The binder covers a surface of helices, loops and short stretches of strand, where nonpolar side chains mingle with polar and charged ones. This surface belongs to an AIG2-like family protein from Paracoccaceae.

Target sequence: MHYFAYGNLMDIDLMQSSCPSARPVAVARLDGYELRFVKCTDTAHGGCTLIEDPAAVTWGVHYEMSEQDRAALDDSAGVKERRWALKPVVVKGLDGNDYQTVTYYIPDDRGPHKPTDSYVGPIYKGAEALNLPADYRNRLRTIIDEALATGA

The starting design, a 93-residue minibinder: KTFLDYVKEFVNEEVVEAFAKALEVLVEKKEAGDEDIIDNFGFMVFRAFQEAMKEKKGLTPEEAAKILQEISKKFKEENPDSEEYKSYFEINI

Predicted starting complex, target first:
């Protein structure tokens, strides 16, 4: 089963706490989308989503995992409650391969979410461990700094 | 039947006691409005169970996570739409 992680689940330790079978396949980019922090339908919850932006690129990691882990992850992400939803995407790996995979987004954006330090920590840890491009890591810091300034 | 009642069916009393103590701290902080706990609660519950299994049974994080998935599955099957189930297993991504 496939998953493209661009948020906190880029941290493999955090990923495996939920999905012990998850294995990184490729560092990859998703063209035409930008990461944002928004609240979901239950406004007590929020996190990473994707918005369309033809000039933007979102970097992350393409995972493989068991069917059991895929199902457990969807359940924990609240897919039945539409807190997050699945999006089929094609990501371009640093290995030169294209991967048809799935990622999460928030289908019902309830406005800006201010993430906590403990939520963003894994994003930075994952970005560093995956050695994401320096210009993207700079852009990611700008996105996070703007979300922290929202005061939600 | 509570989440801890389901945990008791899968692991021994030493693990249950260690996990329950850790879980009580997490719940107390969440109810006090600790935003870092709230934002990461499900992941912290998963890690607390993994640490209890490691400490008391010497299991790897992978082995512990598989057992927790079995507990979660039974809890969910017997209690669909339980607010308690959702409160422990929901994550923000």
């Amino acid at each position: 089963m496939h998953y493209f992680a661009y948020g906190n689940l880029m941290d493999i330790d955090l990923m495996q706490s939920s999905c012990p079978s998850a294995r990184p396949v490729a560092v990859a980019r998703l063209d035409g989308y930008e990461l944002r922090f928004v609240k979901c339908t239950d406004t007590a919850h929020g996190g990473c989503t994707l918005i369309e932006d033809p000039a933007a690129v979102t970097w992350g990691v393409h995972y493989e995992m068991s069917e059991q882990d895929r199902a457990a992850l969807d359940d924990s992400a609240g897919v039945k409650e539409r807190r997050w939803a699945l999006k089929p995407v094609v990501v371009k790996g640093l290995d030169g391969n294209d991967y048809q995979t799935v990622t999460y987004y928030i289908p019902d954006d309830r406005g800006p979410h201010k993430p906590t330090d403990s939520y963003v920590g894994p994003i930075y840890k994952g970005a560093e461990a995956l050695n994401l491009p320096a210009d993207y890591r700079n852009r990611l810091r700008t996105i996070i700094d703007e979300a922290l300034a929202t005061g939600a | 039947k509570t989440f801890l009642d389901y945990v008791k069916e899968f692991v021994n009393e030493e693990v249950v006691e260690a996990f329950a103590k850790a879980l009580e701290v997490l719940v107390e902080k969440k109810e006090a409005g600790d935003e870092d706990i709230i934002d990461n609660f499900g992941f912290m519950v998963f890690r607390a169970f993994q640490e209890a299994m490691k400490e008391k049974k010497g299991l790897t994080p992978e082995e512990a996570a598989k057992i927790l998935q079995e507990i979660s599955k039974k809890f969910k099957e017997e209690n669909p739409d339980s607010e308690e189930y959702k409160s422990y297993f929901e994550i923000n991504i």

All structures and binding effects here are computed and would need testing in the laboratory. Each candidate mutates the parent sequence, meaning the best binder so far.

## Asp39His

The binder's helical Asp39 hydrogen-bonds to the side chain and backbone of target Thr116 and rests against target Tyr119. Would Asp39His change how the binder holds the target?

Yes, it is predicted to bind much more weakly. Histidine touches target His113, Thr116 and Tyr119 but makes neither hydrogen bond, suggesting that contact alone cannot replace them.

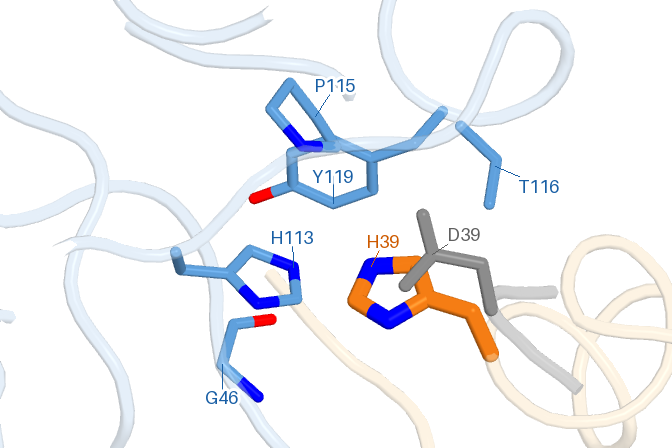
Asp39His near target His113, Thr116 and Tyr119, with the old side chain gray, the new one orange and target residues blue. The close-ups each come from a single predicted structure, whose polar contacts are dashed; some don't hold up in repeat predictions, and the text doesn't count them.

## Ile91Leu and Ile93Gly

In the binder's tail, Ile91 pairs backbones with target Ser76, while Ile93 nestles among target Leu9, Ala77, Trp84 and Tyr104. How do Ile91Leu and Ile93Gly together affect the favorability of binding?

It drops sharply in the prediction, and no reliable pose emerges. Glycine probably leaves the nonpolar pocket empty, though leucine may share the blame.

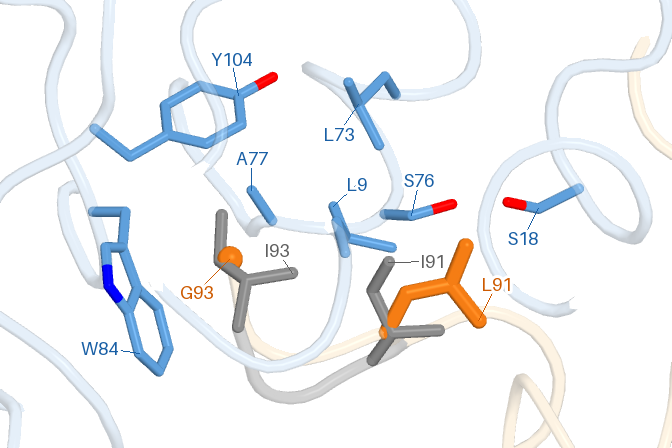
Ile91Leu and Ile93Gly with target Leu9, Ser76, Ala77, Trp84 and Tyr104.

## Asp39Ser

Asp39Ser puts a small hydroxyl in place of the binder carboxylate that bonds to target Thr116. Is this an improvement on the parent sequence?

No, it is a large predicted step backward, with no dependable placement on the target. Serine can hydrogen-bond, but it is shorter and uncharged and probably cannot reproduce both bonds.

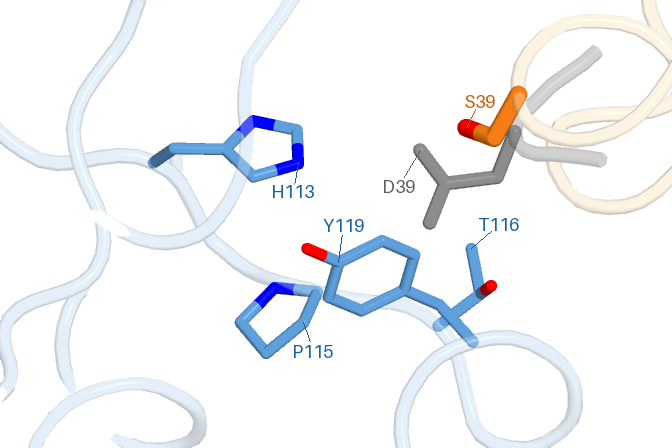
Asp39Ser laid onto the parent's pose, beside target His113, Thr116 and Tyr119.

## Asp39Lys

Asp39Lys reverses the binder's charge opposite target Thr116 and Tyr119. Does it improve recognition of the target?

No, predicted recognition worsens. The binder sits differently, and lysine finds no lasting partner. Its amine cannot accept hydrogen bonds as aspartate does, which may explain the loss.

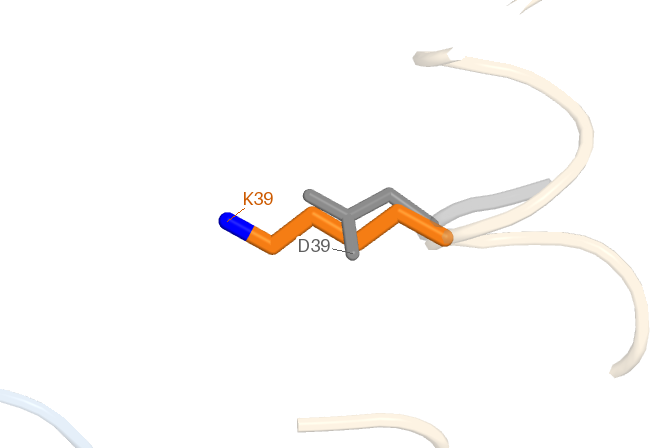
Asp39Lys, with the old binder laid onto the new pose and no target residue near enough to draw.

## Lys86His and Asn92Phe

The binder's Lys86 forms a salt bridge with target Glu81. Its Asn92 hydrogen-bonds to target His45 and Asn8 and touches Gly46, Trp84 and Tyr119. With Lys86His and Asn92Phe, does the binder become less sticky toward the target?

Yes, it is modelled as less sticky. Histidine merely touches Glu81. Phenylalanine keeps the backbone bond to Asn8 and lies against His45 and Trp84, but cannot bond to His45. Either lost polar interaction could be responsible.

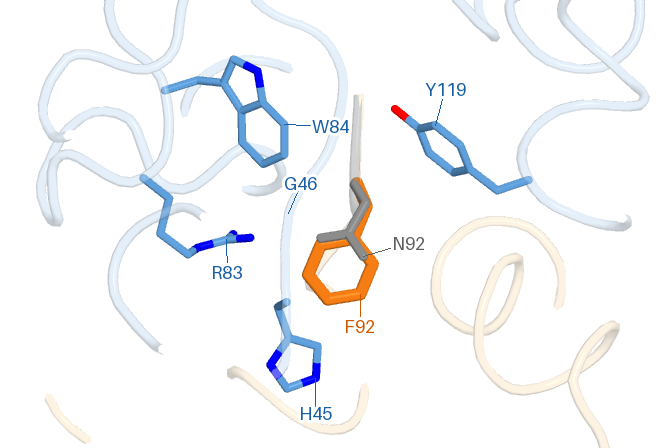
Asn92Phe among target His45, Arg83, Trp84 and Tyr119.

## Phe43Met

From a binder helix, Phe43 presses against target Leu9 and Leu14. If Phe43Met were built, would it beat the parent sequence?

Probably not; it is expected to fall short. Methionine retains only the Leu14 contact. A broad, rigid ring seems to cover the two leucines better than a slender, flexible chain.

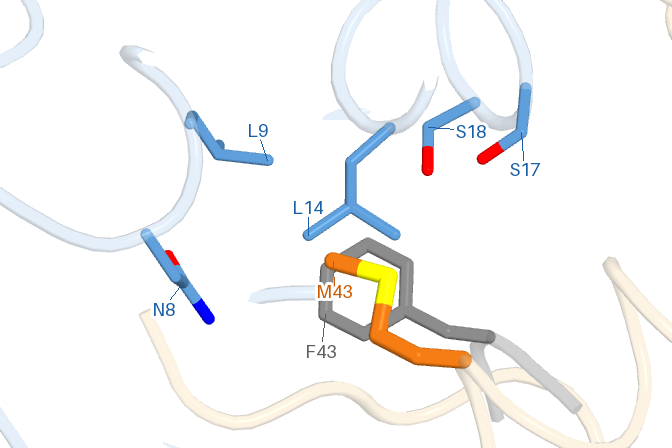
Phe43Met near target Leu9 and Leu14.

## Lys86Ile

Lys86Ile alone replaces the helical binder lysine that pairs with target Glu81. Would binding differ from that of the parent sequence?

Yes, it is computed to be far weaker. Isoleucine only grazes target His45, and the binder's Asp39 loses its bond to the target Thr116 backbone. Removing the charge may unsettle the wider interface.

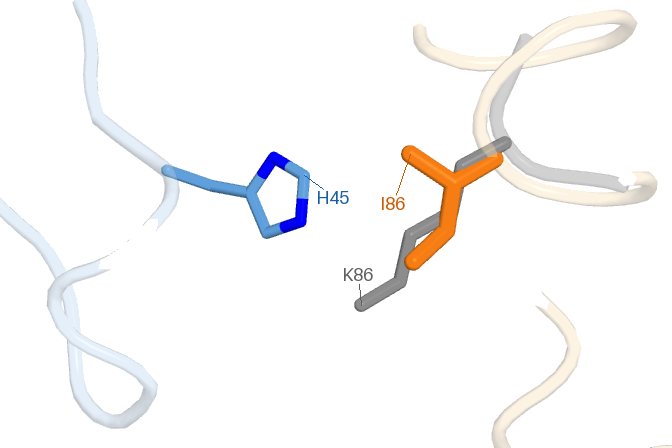
Lys86Ile near target His45, with the old binder laid onto the new pose.

## Asp39Phe

Asp39Phe sets an aromatic ring where the binder meets target Thr116 and Tyr119. What happens to the favorability of binding?

Predicted favorability falls steeply, and the binder finds no convincing pose. Like histidine, serine and lysine, phenylalanine lacks the compact carboxylate that this site apparently prefers.

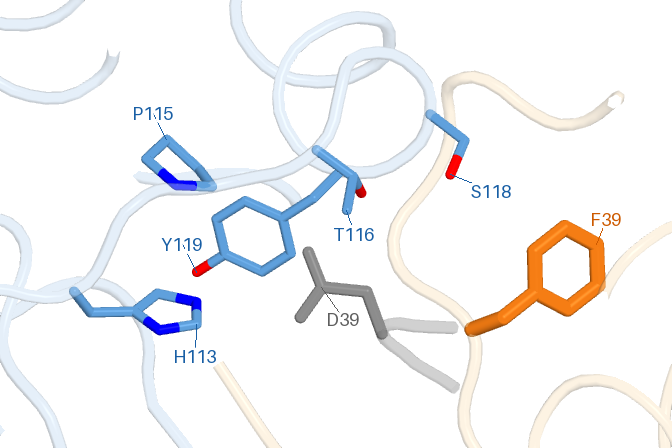
Asp39Phe laid onto the parent's pose, near target Thr116, Ser118 and Tyr119.

## Glu90Thr

Glu90, in the binder's tail, hydrogen-bonds to target His45 and leans on target Arg83. Is Glu90Thr an improvement?

Yes, it is a predicted improvement and becomes the parent sequence. Threonine only brushes target Ser76 and Arg83, while the hydrogen bond to Arg83 passes from binder Ile91 to Asn92. The shorter side chain may let the tail settle better, though its own contacts do not explain the gain.

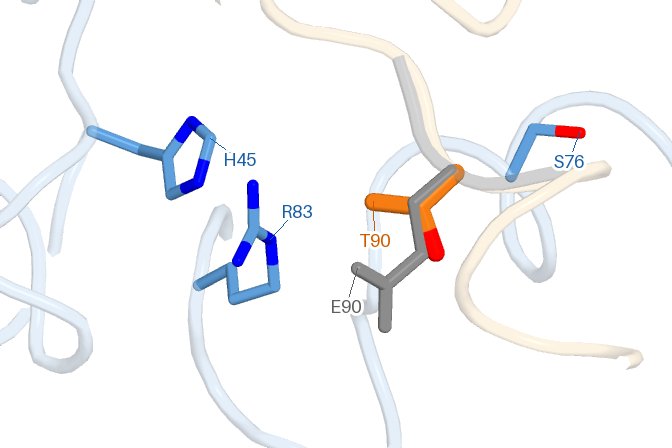
Glu90Thr with target His45, Ser76 and Arg83.

## Glu35Arg and Tyr85Leu

On separate binder helices, Glu35 skims target Thr116 and Tyr85 hydrogen-bonds to target Asp75. Do Glu35Arg and Tyr85Leu confer better recognition?

No, modelled recognition declines. Arginine bonds to the target Lys114 backbone, but leucine makes no stable contact, and binder Asp36 loses hydrogen bonds to target Thr116 and Ser118. The two mutations' effects cannot be separated here.

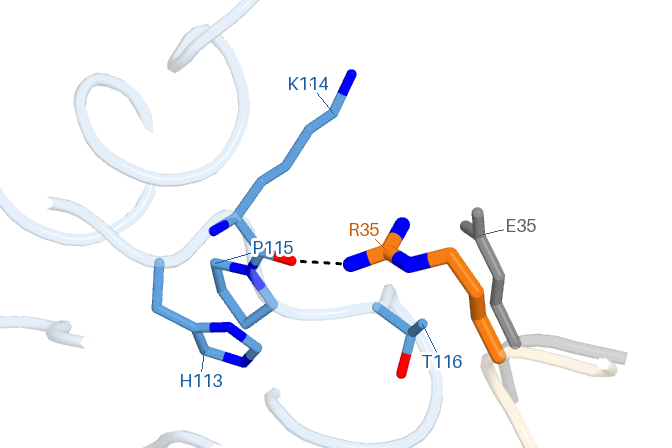
Glu35Arg beside target His113, Lys114, Pro115 and Thr116.

## Gln69Trp

The binder's helical Gln69 touches target Pro20 and hydrogen-bonds to target Asp69 and the Ser18 backbone. Does Gln69Trp make the binder less sticky?

No, it is predicted to be about equally sticky, so the parent sequence stays. Tryptophan lies along target Gln68, Ala71, Ala72 and Asp75. This new packing may offset the lost hydrogen bonds.

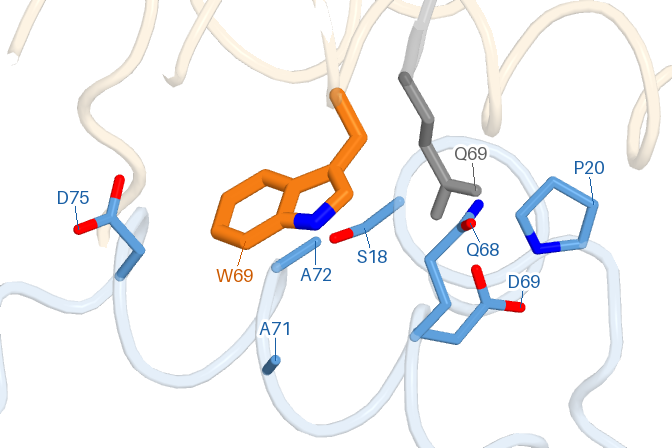
Gln69Trp with target Ser18, Pro20, Gln68, Asp69, Ala72 and Asp75.

## Glu62Ile

On the same binder helix, Glu62 contacts target Pro20 and forms a salt bridge with target Arg23. Would Glu62Ile outperform the parent sequence?

Most likely yes, by the prediction, and it is carried forward. Isoleucine rests on target Gln16, binder Ala65 reaches target Ser17, and binder Asp39 gains a bond to target His113. The salt bridge may have been worth less than this adjusted fit, since water competes for exposed charges.

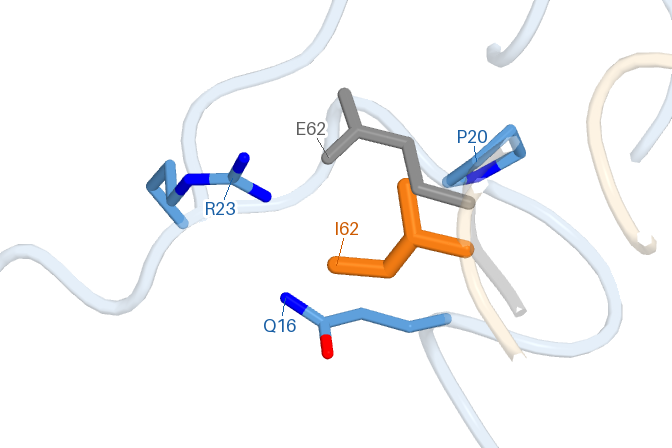
Glu62Ile near target Gln16, Pro20 and Arg23.

## Phe89Trp

Just before the tail, the binder's Phe89 hydrogen-bonds through its backbone to target Ser76. Would Phe89Trp alter binding?

Yes, predicted binding is much weaker. The binder adopts another pose, with tryptophan against target Leu94 and Asp95. The larger ring may not fit the original arrangement, although a backbone contact says little about why.

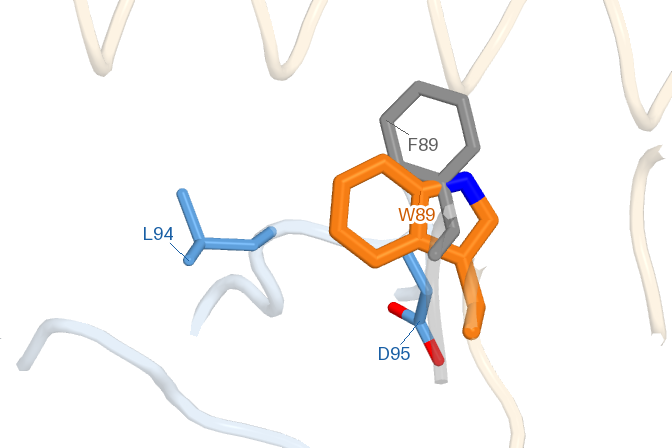
Phe89Trp near target Leu94 and Asp95, with the old binder laid onto the new pose.

## Tyr85Asn

Tyr85Asn shortens the binder side chain that hydrogen-bonds to target Asp75 while keeping it polar. How does the favorability of binding respond?

It goes down a long way in the calculation. Asparagine holds no steady contact, and binder Ile62 also leaves target Gln16. Like leucine before it, asparagine probably lacks the reach of tyrosine and its hydroxyl.

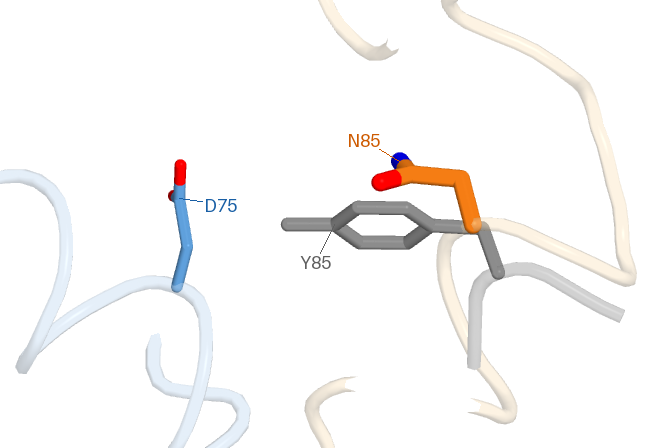
Tyr85Asn with target Asp75.

## Phe46Lys and Ile93Pro

The binder's helical Phe46 lies on target Ser17 and Ser18. Its terminal Ile93 fills the pocket of target Leu9, Ala77, Trp84 and Tyr104, with a backbone bond to Tyr119. Are Phe46Lys and Ile93Pro together an improvement?

Yes, predicted binding improves, and both are kept. Lysine touches both serines, and proline keeps all those contacts except Leu9. Lysine may suit the polar surface, and proline may stiffen the tail while still occupying the pocket, but neither can be credited alone.

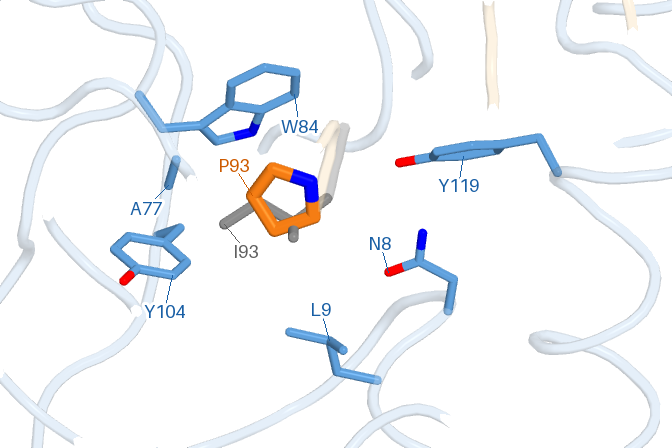
Ile93Pro among target Leu9, Ala77, Trp84, Tyr104 and Tyr119.

## What this target wants

The best design combines Phe46Lys, Glu62Ile, Glu90Thr and Ile93Pro. It has a confidently modelled interface and is predicted to bind far better than the starting design.

Final sequence: KTFLDYVKEFVNEEVVEAFAKALEVLVEKKEAGDEDIIDNFGFMVKRAFQEAMKEKKGLTPIEAAKILQEISKKFKEENPDSEEYKSYFTINP

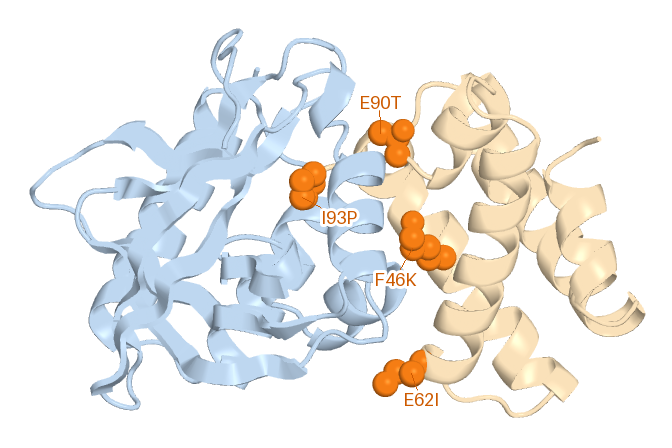
The final complex, with the target pale blue, the binder pale orange and side chains that differ from the start as orange spheres.

The predictions favor a polar anchor against the target stretch from His113 to Tyr119, made by binder Asp36, Asp39 and Asn40, with aspartate preferred at 39 over every replacement tried. Next to it, they favor an aromatic ring at binder position 43 over target Leu9 and Leu14, and at position 85 a tyrosine that reaches target Asp75.

In the binder's tail, the favored arrangement has a small threonine at 90, Ile91 pairing backbones with target Ser76, Asn92 bonding to target His45 and Arg83, and a compact nonpolar residue at 93 against target Ala77, Trp84 and Tyr104. Elsewhere there is more freedom: binder position 62 does better with isoleucine than glutamate, 69 accepts glutamine or tryptophan, and 46 can carry lysine, at least alongside Pro93.

The predictions discourage enlarging binder Phe89, shortening Tyr85 or replacing Lys86, even though its salt bridge is absent from the final model. Glycine at 93 and phenylalanine at 92 also look risky, although each appears only with a second mutation.